# Nanobody replacements against a helicase associated domain

The target is a helicase associated domain-containing protein from Streptomycetaceae, possibly a single domain of it.

Target sequence: MQPLQAPSPTPAAGRAAKGPSKASQAFQRGLAALTQYIAREGHHRVPRSHTEQITVEGEVTPVRLGVFMSNTKQRRDKLGDPQRAALRELGIEWA

Starting nanobody, numbered sequentially along the chain: QVQLVESGGGSVQAGGSLRLSCAASGSTSSASIYGWFRQAPGKEREGVAALDPTIDFAYYADSVKGRFTVSLDNAKNTVYLQMNSLKPEDTALYYCAAFGRSGRRGSGPGIEGYWGQGTQVTVSA

Predicted structure:
């Protein structure tokens, strides 16, 4: 199995855009891992202990996806609108 | 409501090619992931290839990498699976699926995605 590549940071839109923050990069890796999990499994019921291997810039990188899902759900009131929208686009109902 | 209709299945000899199509129709709810899955008799359903156009990602199972290509035609709202160098082991019922689009808070059933009825692919030795 080849892991789905993690998304690149958002490209500049005609002007220099700031690179993603460390927190934003961690969230983007969680989204990439979730995307890959859904693509492989056909659902998003991720076991709490599950670790998903994704490819970031050619390197296989583990993401603790079960923990990511649990922590993000617990802290869902702290999500910004773009993060909430991204999760909803993947079918996460509590976001 | 999204309705997915697969086409392009059939019988082919090993080494041959087929292109599957999946037309999405119905109301405009945007899915984030469009994928192809397959299930052979006596086996569990497995993900074959998928595309997430919102983040420009593609996924391929190891067993099909280099032989299959997934693509999306936005104008036609159609996802394709080009299958080359087919092997008898690729014989299966192939499903198109779409995932994503959150429901209202507390209103959606558990999300299993939208699935087509499937199109049969049979590869003879």
């Amino acid at each position: 199995m080849q892991p789905l590549q993690a998304p690149s940071p958002t490209p500049a839109a005609g002007r220099a855009a700031k690179g993603p923050s460390k927190a934003s990069q961690a969230f983007q890796r969680g989204l990439a891992a979730l995307t890959q999990y859904i693509a492989r499994e056909g659902h998003h019921r991720v076991p709490r202990s599950h670790t998903e291997q994704i490819t970031v810039e050619g390197e296989v990188t583990p993401v603790r996806l079960g923990v990511f899902m649990s922590n993000t759900k617990q802290r869902r009131d702290k999500l910004g609108d773009p993060q909430r929208a991204a999760l909803r686009e993947l079918g996460i109902e509590w976001a | 409501q999204v309705q997915l209709v697969e086409s392009g299945g059939g019988s082919v000899q090993a080494g041959g090619s087929l292109r599957l199509s999946c037309a999405a129709s119905g109301s405009t709810s945007s899915a984030s992931i469009y994928g192809w899955f397959r299930q052979a008799p006596g086996k569990e359903r497995e993900g074959v290839a998928a595309l997430d156009p919102t983040i420009d990602f593609a996924y391929y199972a190891d067993s099909v990498k280099g032989r299959f290509t997934v693509s999306l035609d936005n104008a036609k709202n159609t996802v394709y699976l080009q299958m080359n160098s087919l092997k008898p082991e690729d014989t299966a019922l192939y499903y198109c699926a779409a995932f994503g689009r959150s429901g209202r808070r507390g209103s959606g059933p558990g999300i299993e995605g939208y699935w087509g009825q499937g199109t049969q692919v049979t590869v003879s030795a």

All structures and outcomes here are computed predictions, judged where the two proteins meet, and none is measured.

## Ile55→Val/Gly108→Phe

The modelled interface deteriorates with Ile55→Val/Gly108→Phe, so the starting nanobody remains the template, the best design so far. In CDR2, Ile55 only grazes the target's Thr35, and Gly108 in CDR3 has no stable partner. The mutant cannot be placed reliably on the target. Valine shortens a marginal contact, while phenylalanine adds bulk and restricts a flexible backbone, and either could be responsible.

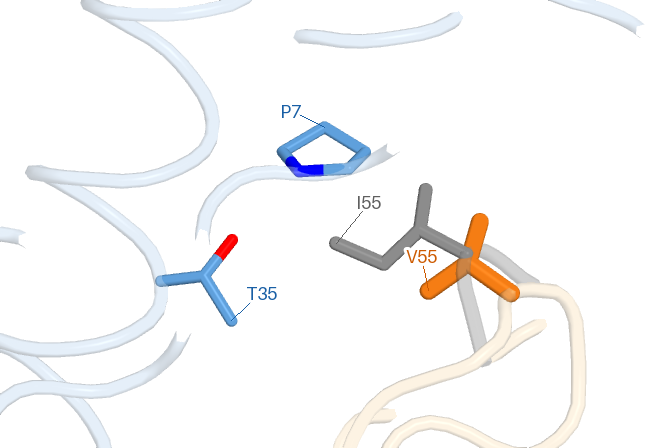
Ile55→Val near target Pro7 and Thr35, with the mutant laid onto the template's pose (old side chain gray, new one orange, target residues blue). Here and below, any dashes link polar atoms that lie close in one sampled model; the text goes by what most predictions agree on, which may be fewer bonds.

## Ser30→His/Phe57→Met

The Ser30→His/Phe57→Met mutant is predicted to bind more weakly and is dropped. Ser30 in CDR1 brushes the target's Glu89, and Phe57 in CDR2 rests against its Leu4. No dependable pose emerges for the mutant. Methionine keeps the hydrophobic character but gives up a flat, rigid ring, a plausible cost that cannot be separated from the histidine's effect.

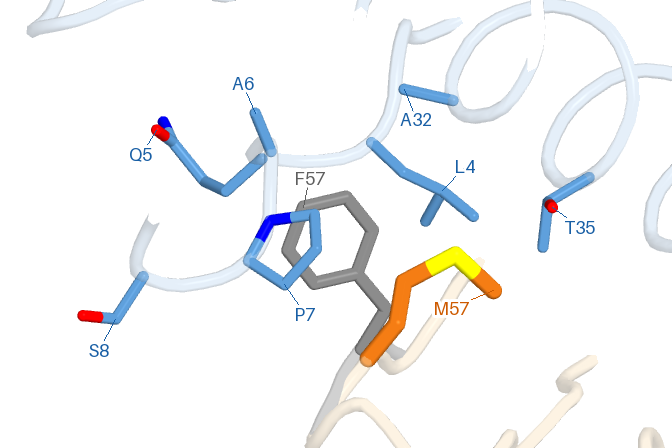
Phe57→Met, with target residues including Leu4, Ala32 and Thr35.

## Asp52→Leu/Arg105→Gly

Predicted affinity falls with Asp52→Leu/Arg105→Gly, and the template stays. Asp52 in CDR2 lies at the edge of the target's Thr35 and Leu90, while Arg105 in CDR3 just reaches its Glu93. Leucine might seem a better neighbor for Leu90, but the mutant's pose is too uncertain to show any such packing. The aspartate may help shape its loop, or the arginine may offer useful attraction to Glu93.

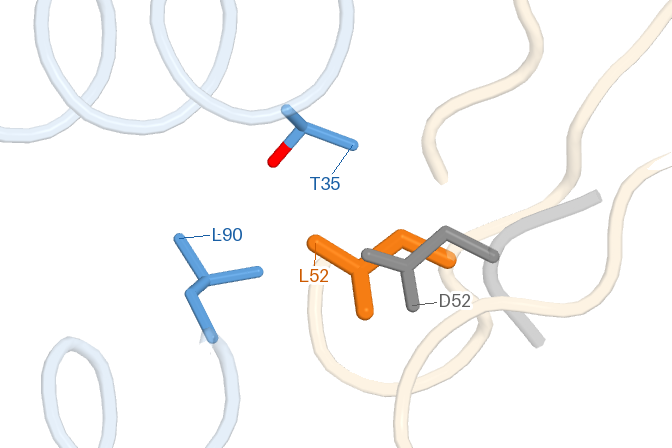
Asp52→Leu beside target Thr35 and Leu90.

## Tyr59→Met

On its own, Tyr59→Met makes the modelled interface deteriorate, and it is not kept. This CDR2 tyrosine lies against the target's Ala39 and Arg40, whereas the methionine mutant finds no reliable placement. An aromatic ring can cover both a methyl group and the long stem of an arginine, which a narrow, flexible side chain probably does less well.

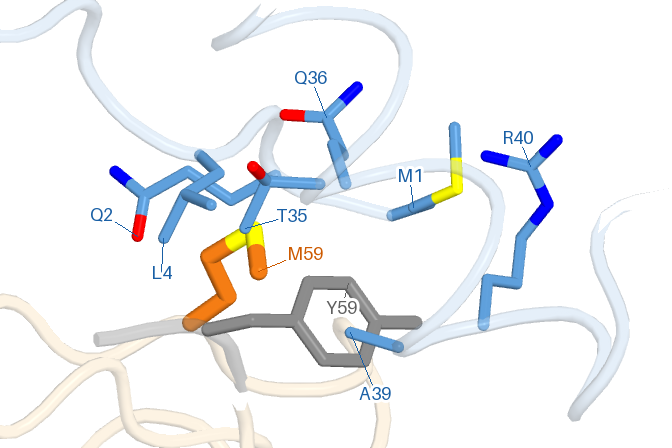
Tyr59→Met laid onto the template's pose, with target residues including Gln36, Ala39 and Arg40.

## Ile111→Tyr

With Ile111→Tyr the modelled interface improves, and this mutant becomes the template. Ile111 in CDR3 sits against the target's His44, but the tyrosine only skims neighboring Arg45. Direct contact therefore does not explain the gain. A larger, more polar residue may instead change how CDR3 settles beside this target loop.

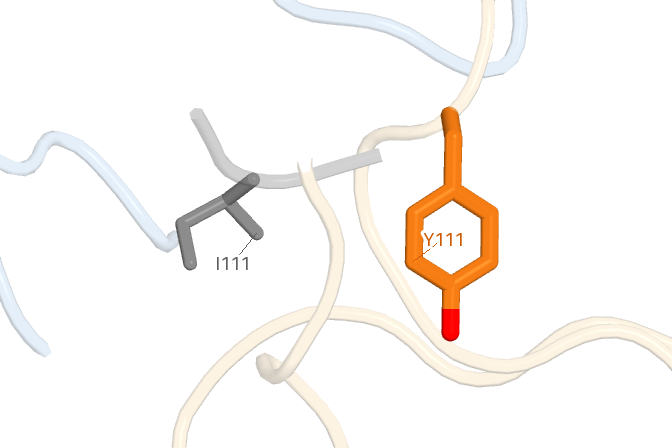
Ile111→Tyr, with the old binder laid onto the new pose and no target residue close enough to be drawn.

## Glu112→Tyr/Gly113→Asp

The Glu112→Tyr/Gly113→Asp mutant is predicted to bind far more weakly and is discarded. Neither CDR3 residue holds a steady contact in the template, although Glu112 forms a salt bridge with the target's Arg45 in the starting design. The mutant has no trustworthy pose. Moving the negative charge along the chain and losing a flexible glycine could each disturb the loop.

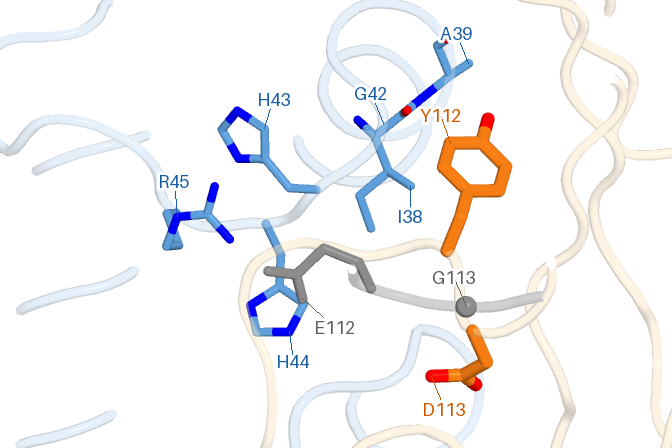
Glu112→Tyr/Gly113→Asp laid onto the template's pose, with target residues including His43, His44 and Arg45.

## Ala50→Tyr/Glu112→Tyr

Predicted affinity drops sharply with Ala50→Tyr/Glu112→Tyr, leaving the template unchanged. Ala50 in CDR2 meets the target's Ala39, while Glu112 has no persistent partner. Two alanines in contact suggest a close fit with little room for a ring, though the mutant cannot be positioned well enough to confirm a clash. Tyr112, shared with the previous mutant, is also a suspect.

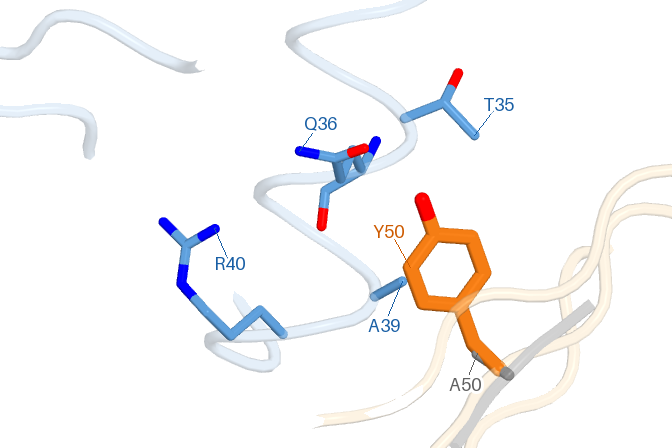
Ala50→Tyr laid onto the template's pose, beside target Thr35, Gln36, Ala39 and Arg40.

## Ala50→Val/Pro109→Ile

The modelled interface deteriorates severely with Ala50→Val/Pro109→Ile, and neither replacement is kept. Ala50's contact with the target's Ala39 gives way to an unresolved pose. Even valine's branch may be too much for that spot. Pro109 makes no steady contact, but removing its ring could alter the shape of CDR3 and contribute to the loss.

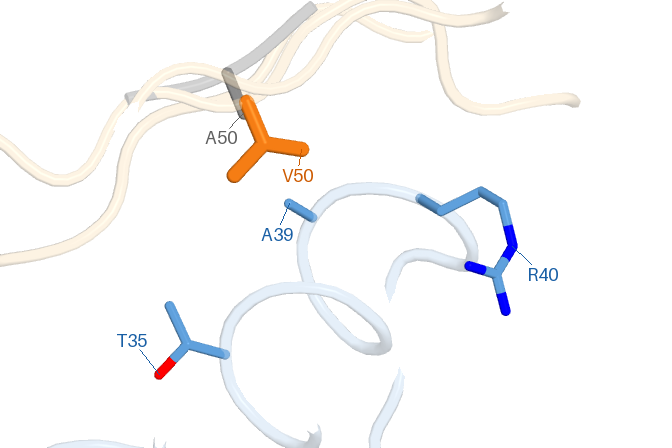
Ala50→Val laid onto the template's pose, beside target Thr35, Ala39 and Arg40.

## Ala50→Pro/Phe99→Leu

For Ala50→Pro/Phe99→Leu, predicted binding is much weaker, so the template stands. Ala50 touches the target's Ala39, and Phe99 in CDR3 covers its Ile38 and Gly42. The mutant yields no convincing pose. Proline removes a backbone hydrogen-bond donor, and leucine offers less flat surface than phenylalanine. The mutants at position 50 all fit a need for alanine there, but each carries a second replacement.

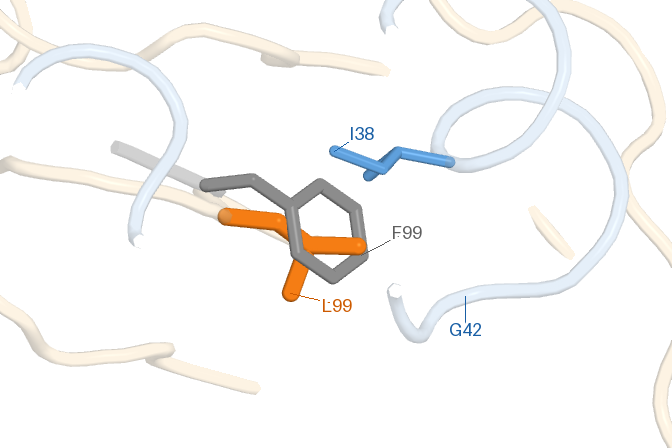
Phe99→Leu laid onto the template's pose, next to target Ile38 and Gly42.

## Phe57→Leu/Phe99→Gly

Predicted affinity falls steeply with Phe57→Leu/Phe99→Gly, which is set aside. In this template Phe57 lies along the target's helix at Thr35, Gln36 and Ala39, while Phe99 covers Ile38 and Gly42. Without these rings the nanobody has no well-defined placement. Lost hydrophobic coverage is a likely reason, though the share of each position is unknown.

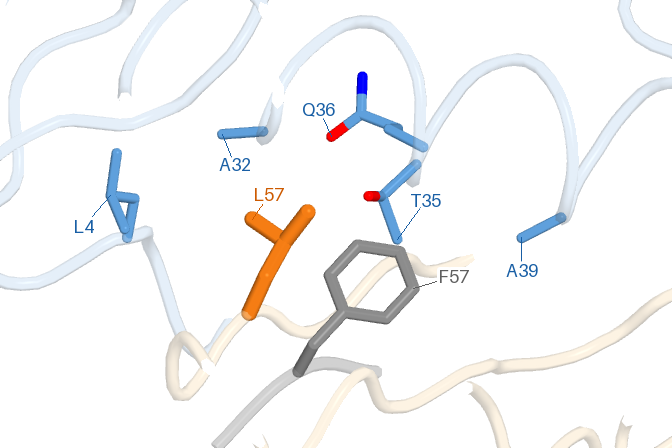
Phe57→Leu, with target residues including Thr35, Gln36 and Ala39.

## Ile33→Trp/Glu112→Ser

The Ile33→Trp/Glu112→Ser mutant is predicted to bind more weakly and is not carried forward. Ile33 in CDR1 fits against the target's Thr35, Ile38 and Leu90, a largely hydrophobic patch, and Glu112 has no stable contact. The mutant's pose is uncertain. Tryptophan may be too large for the patch, while serine removes a charge that could complement the target's Arg45.

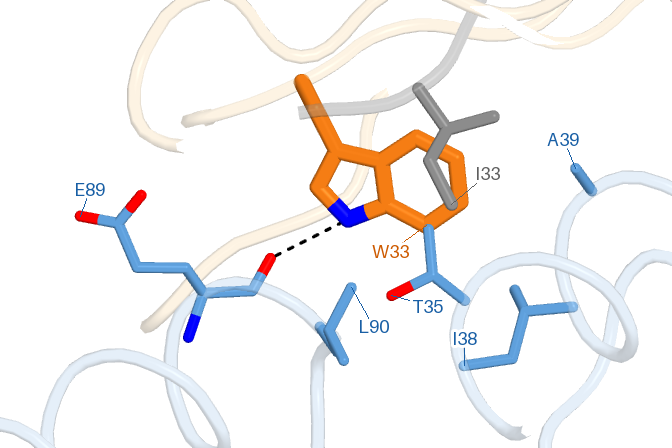
Ile33→Trp, with target residues including Thr35, Ile38 and Leu90.

## Arg104→Asn/Gly110→Asp

Predicted affinity is essentially unchanged by Arg104→Asn/Gly110→Asp, and the template is retained. In CDR3, Arg104 grazes the target's Glu93, and the asparagine grazes its Gly91 instead. Position 110 has no steady partner before or after. Framework Phe37 loses its packing against the target's Ala39. The tolerance suggests that Arg104's charge is not essential, although the replacements could offset each other.

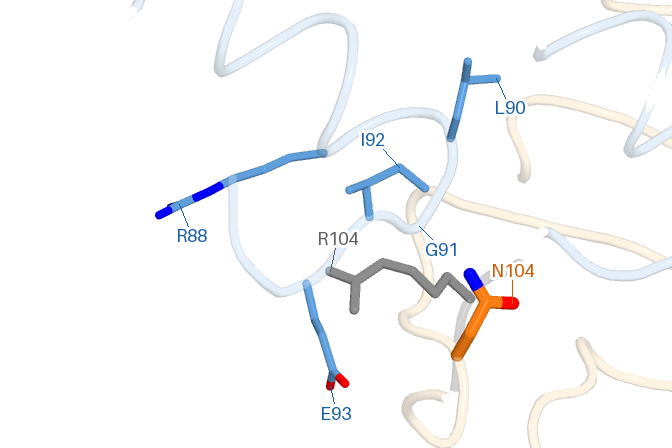
Arg104→Asn, with target residues including Gly91 and Glu93.

## Gly110→Ala

The modelled interface deteriorates with Gly110→Ala, so glycine stays. Neither residue makes a lasting contact with the target, and the contacts do not account for the loss. Simple crowding is a doubtful explanation too, since the larger aspartate is tolerated here alongside Asn104.

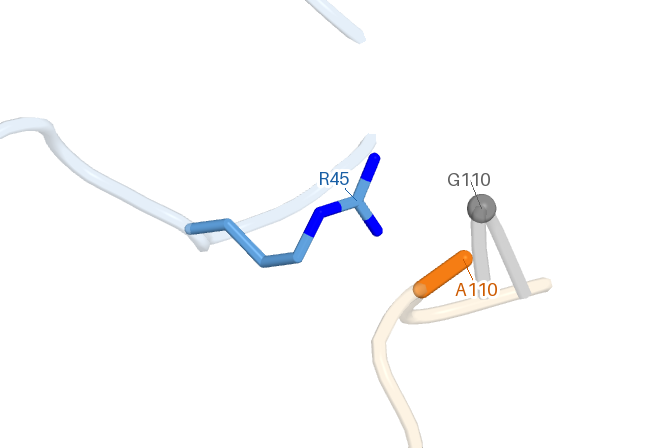
Gly110→Ala near target Arg45.

## Tyr34→Met/Ala58→Thr

The Tyr34→Met/Ala58→Thr mutant is predicted to bind more tightly and becomes the template. Neither position, in CDR1 and CDR2 respectively, contacts the target steadily before or after. Elsewhere, the nanobody's Phe37 gains packing against target Arg40, and its Ser32 loses a hydrogen bond to target Glu89. The replacements adjoin Ile33, Phe57 and Tyr59, so they may adjust how those residues are presented. Neither can be credited alone.

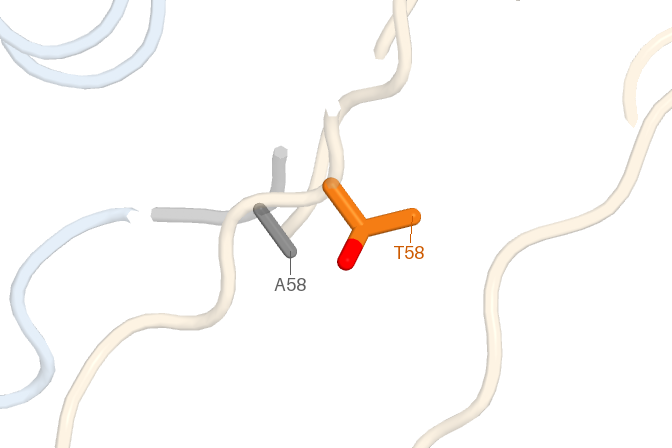
Ala58→Thr, with no target residue close enough to be drawn.

## Ser30→Arg/Arg101→Tyr

Predicted affinity falls with Ser30→Arg/Arg101→Tyr, and the pair is dropped. In the template, Ser30 brushes the target's Glu89 and Arg101 in CDR3 rests against it. Neither new side chain keeps a steady contact. An arginine at position 30 apparently does not stand in for the one that reaches this acidic residue from CDR3.

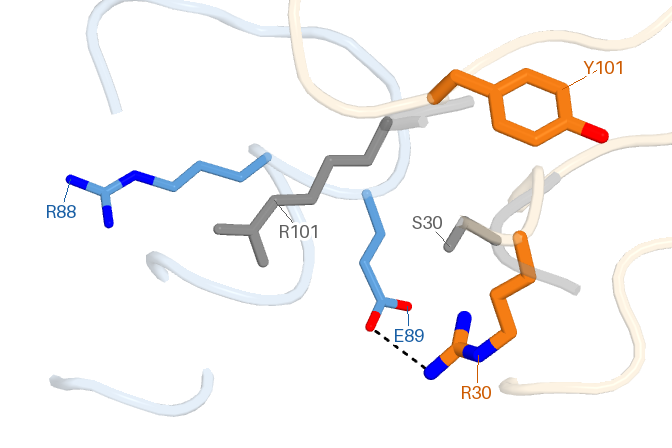
Arg101→Tyr/Ser30→Arg, with target Arg88 and Glu89.

## Ala31→Val/Ile33→Leu

The modelled interface improves with Ala31→Val/Ile33→Leu, and this CDR1 pair enters the template. Position 31 has no steady target contact in either form. Leu33 keeps the isoleucine's packing against the target's Thr35 and Ile38 but not Leu90, and the nanobody's Phe37 loses contact with target Arg40 and Glu41. These losses do not explain the gain. Leucine's different branching may fit the helix better, or valine may help organize the loop.

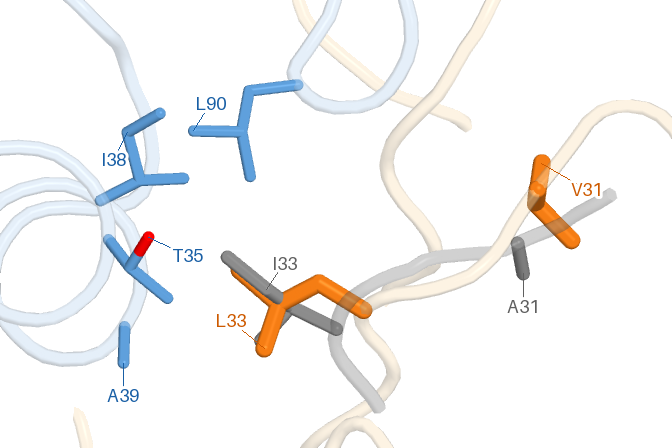
Ile33→Leu/Ala31→Val, with target Thr35, Ile38, Ala39 and Leu90.

## Pro109→Gly

Pro109→Gly leaves predicted affinity about level and is not adopted. The proline skims the target's Arg45, whereas the glycine skims its Glu93. The nanobody's Gly100 gains a backbone-to-backbone hydrogen bond with target Gly91, against which Tyr111 now also packs. CDR3 seems to rearrange without net benefit, perhaps because added flexibility offsets the new contacts.

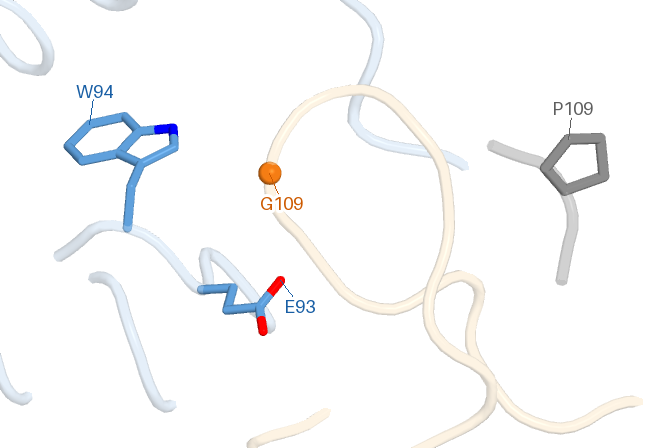
Pro109→Gly near target Glu93 and Trp94, with the old binder laid onto the new pose.

## Arg101→Tyr/Arg104→Ala

With Arg101→Tyr/Arg104→Ala the nanobody is predicted to bind more weakly, and the template is kept. Arg101 lies against the target's Arg88 and forms a salt bridge with its Glu89. Tyrosine keeps the packing and adds a backbone hydrogen bond to Arg88, but cannot make the salt bridge. Ala104 loses the arginine's faint contact with target Glu93, while Leu33 gains packing against target Ala39. Both Tyr101 mutants lose contact with Glu89, which suggests that it matters, though neither isolates the replacement.

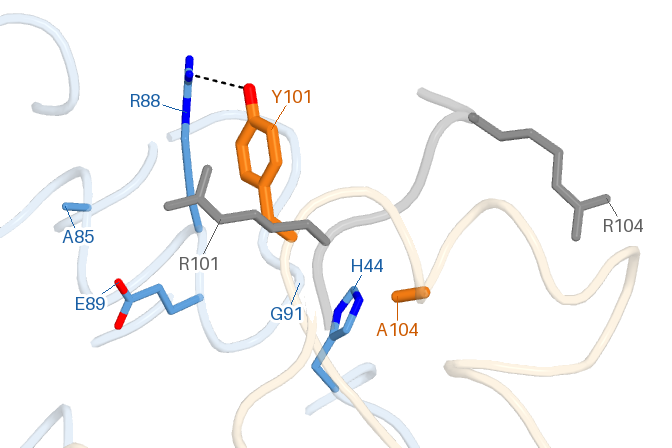
Arg101→Tyr/Arg104→Ala, with target residues including Arg88, Glu89 and Gly91.

## The final design

The best design carries Ala31→Val/Ile33→Leu/Tyr34→Met/Ala58→Thr/Ile111→Tyr. It is predicted to bind far more tightly than the starting nanobody, with moderate confidence in the modelled interface.

Final sequence: QVQLVESGGGSVQAGGSLRLSCAASGSTSSVSLMGWFRQAPGKEREGVAALDPTIDFTYYADSVKGRFTVSLDNAKNTVYLQMNSLKPEDTALYYCAAFGRSGRRGSGPGYEGYWGQGTQVTVSA

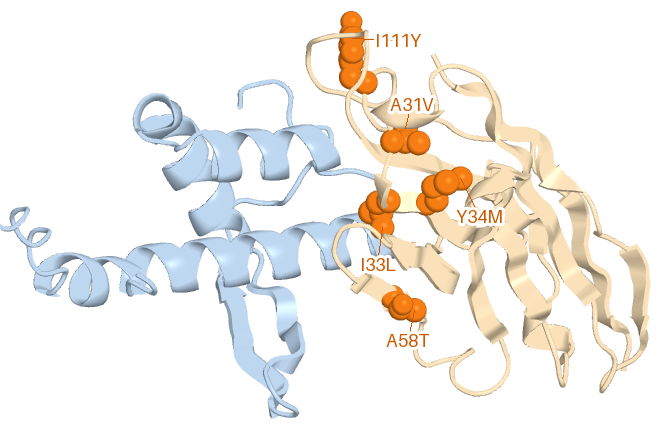
The final complex, with the target pale blue, the nanobody pale orange and the side chains that differ from the start as orange spheres.

## What this target wants from a binder

The predictions favor hydrophobic coverage of the target from Thr35 to Gly42. The nanobody's Leu33 meets Thr35 and Ile38, Phe57 lies along Thr35, Gln36 and Ala39, Tyr59 covers Gln36, Ala39 and Arg40, and Phe99 covers Ile38 and Gly42. This suggests a medium aliphatic side chain at 33, aromatic rings at 57, 59 and 99, and a small residue at 50, opposite Ala39. Only the preference at 59 rests on a single replacement. The framework contributes too: Phe37 packs against target Ala39 and Gly42, Trp115 against Gly42, and Gly47 makes a backbone hydrogen bond with Arg40.

Around that patch, the models favor complementary charges. The nanobody's Arg101 pairs with target Glu89, whose backbone also hydrogen-bonds to Ser32. Its Glu112 pairs with target Arg45 and lies against His43 and His44, although this salt bridge is absent from an earlier template.

Away from the main contacts, the predictions favor keeping Tyr111, the Met34/Thr58 pair and Val31 alongside Leu33, for reasons that seem largely indirect. They argue against enlarging Ala50, placing tryptophan at 33, removing the aromatic rings, giving up the charges at 101 and 112, or putting alanine at 110.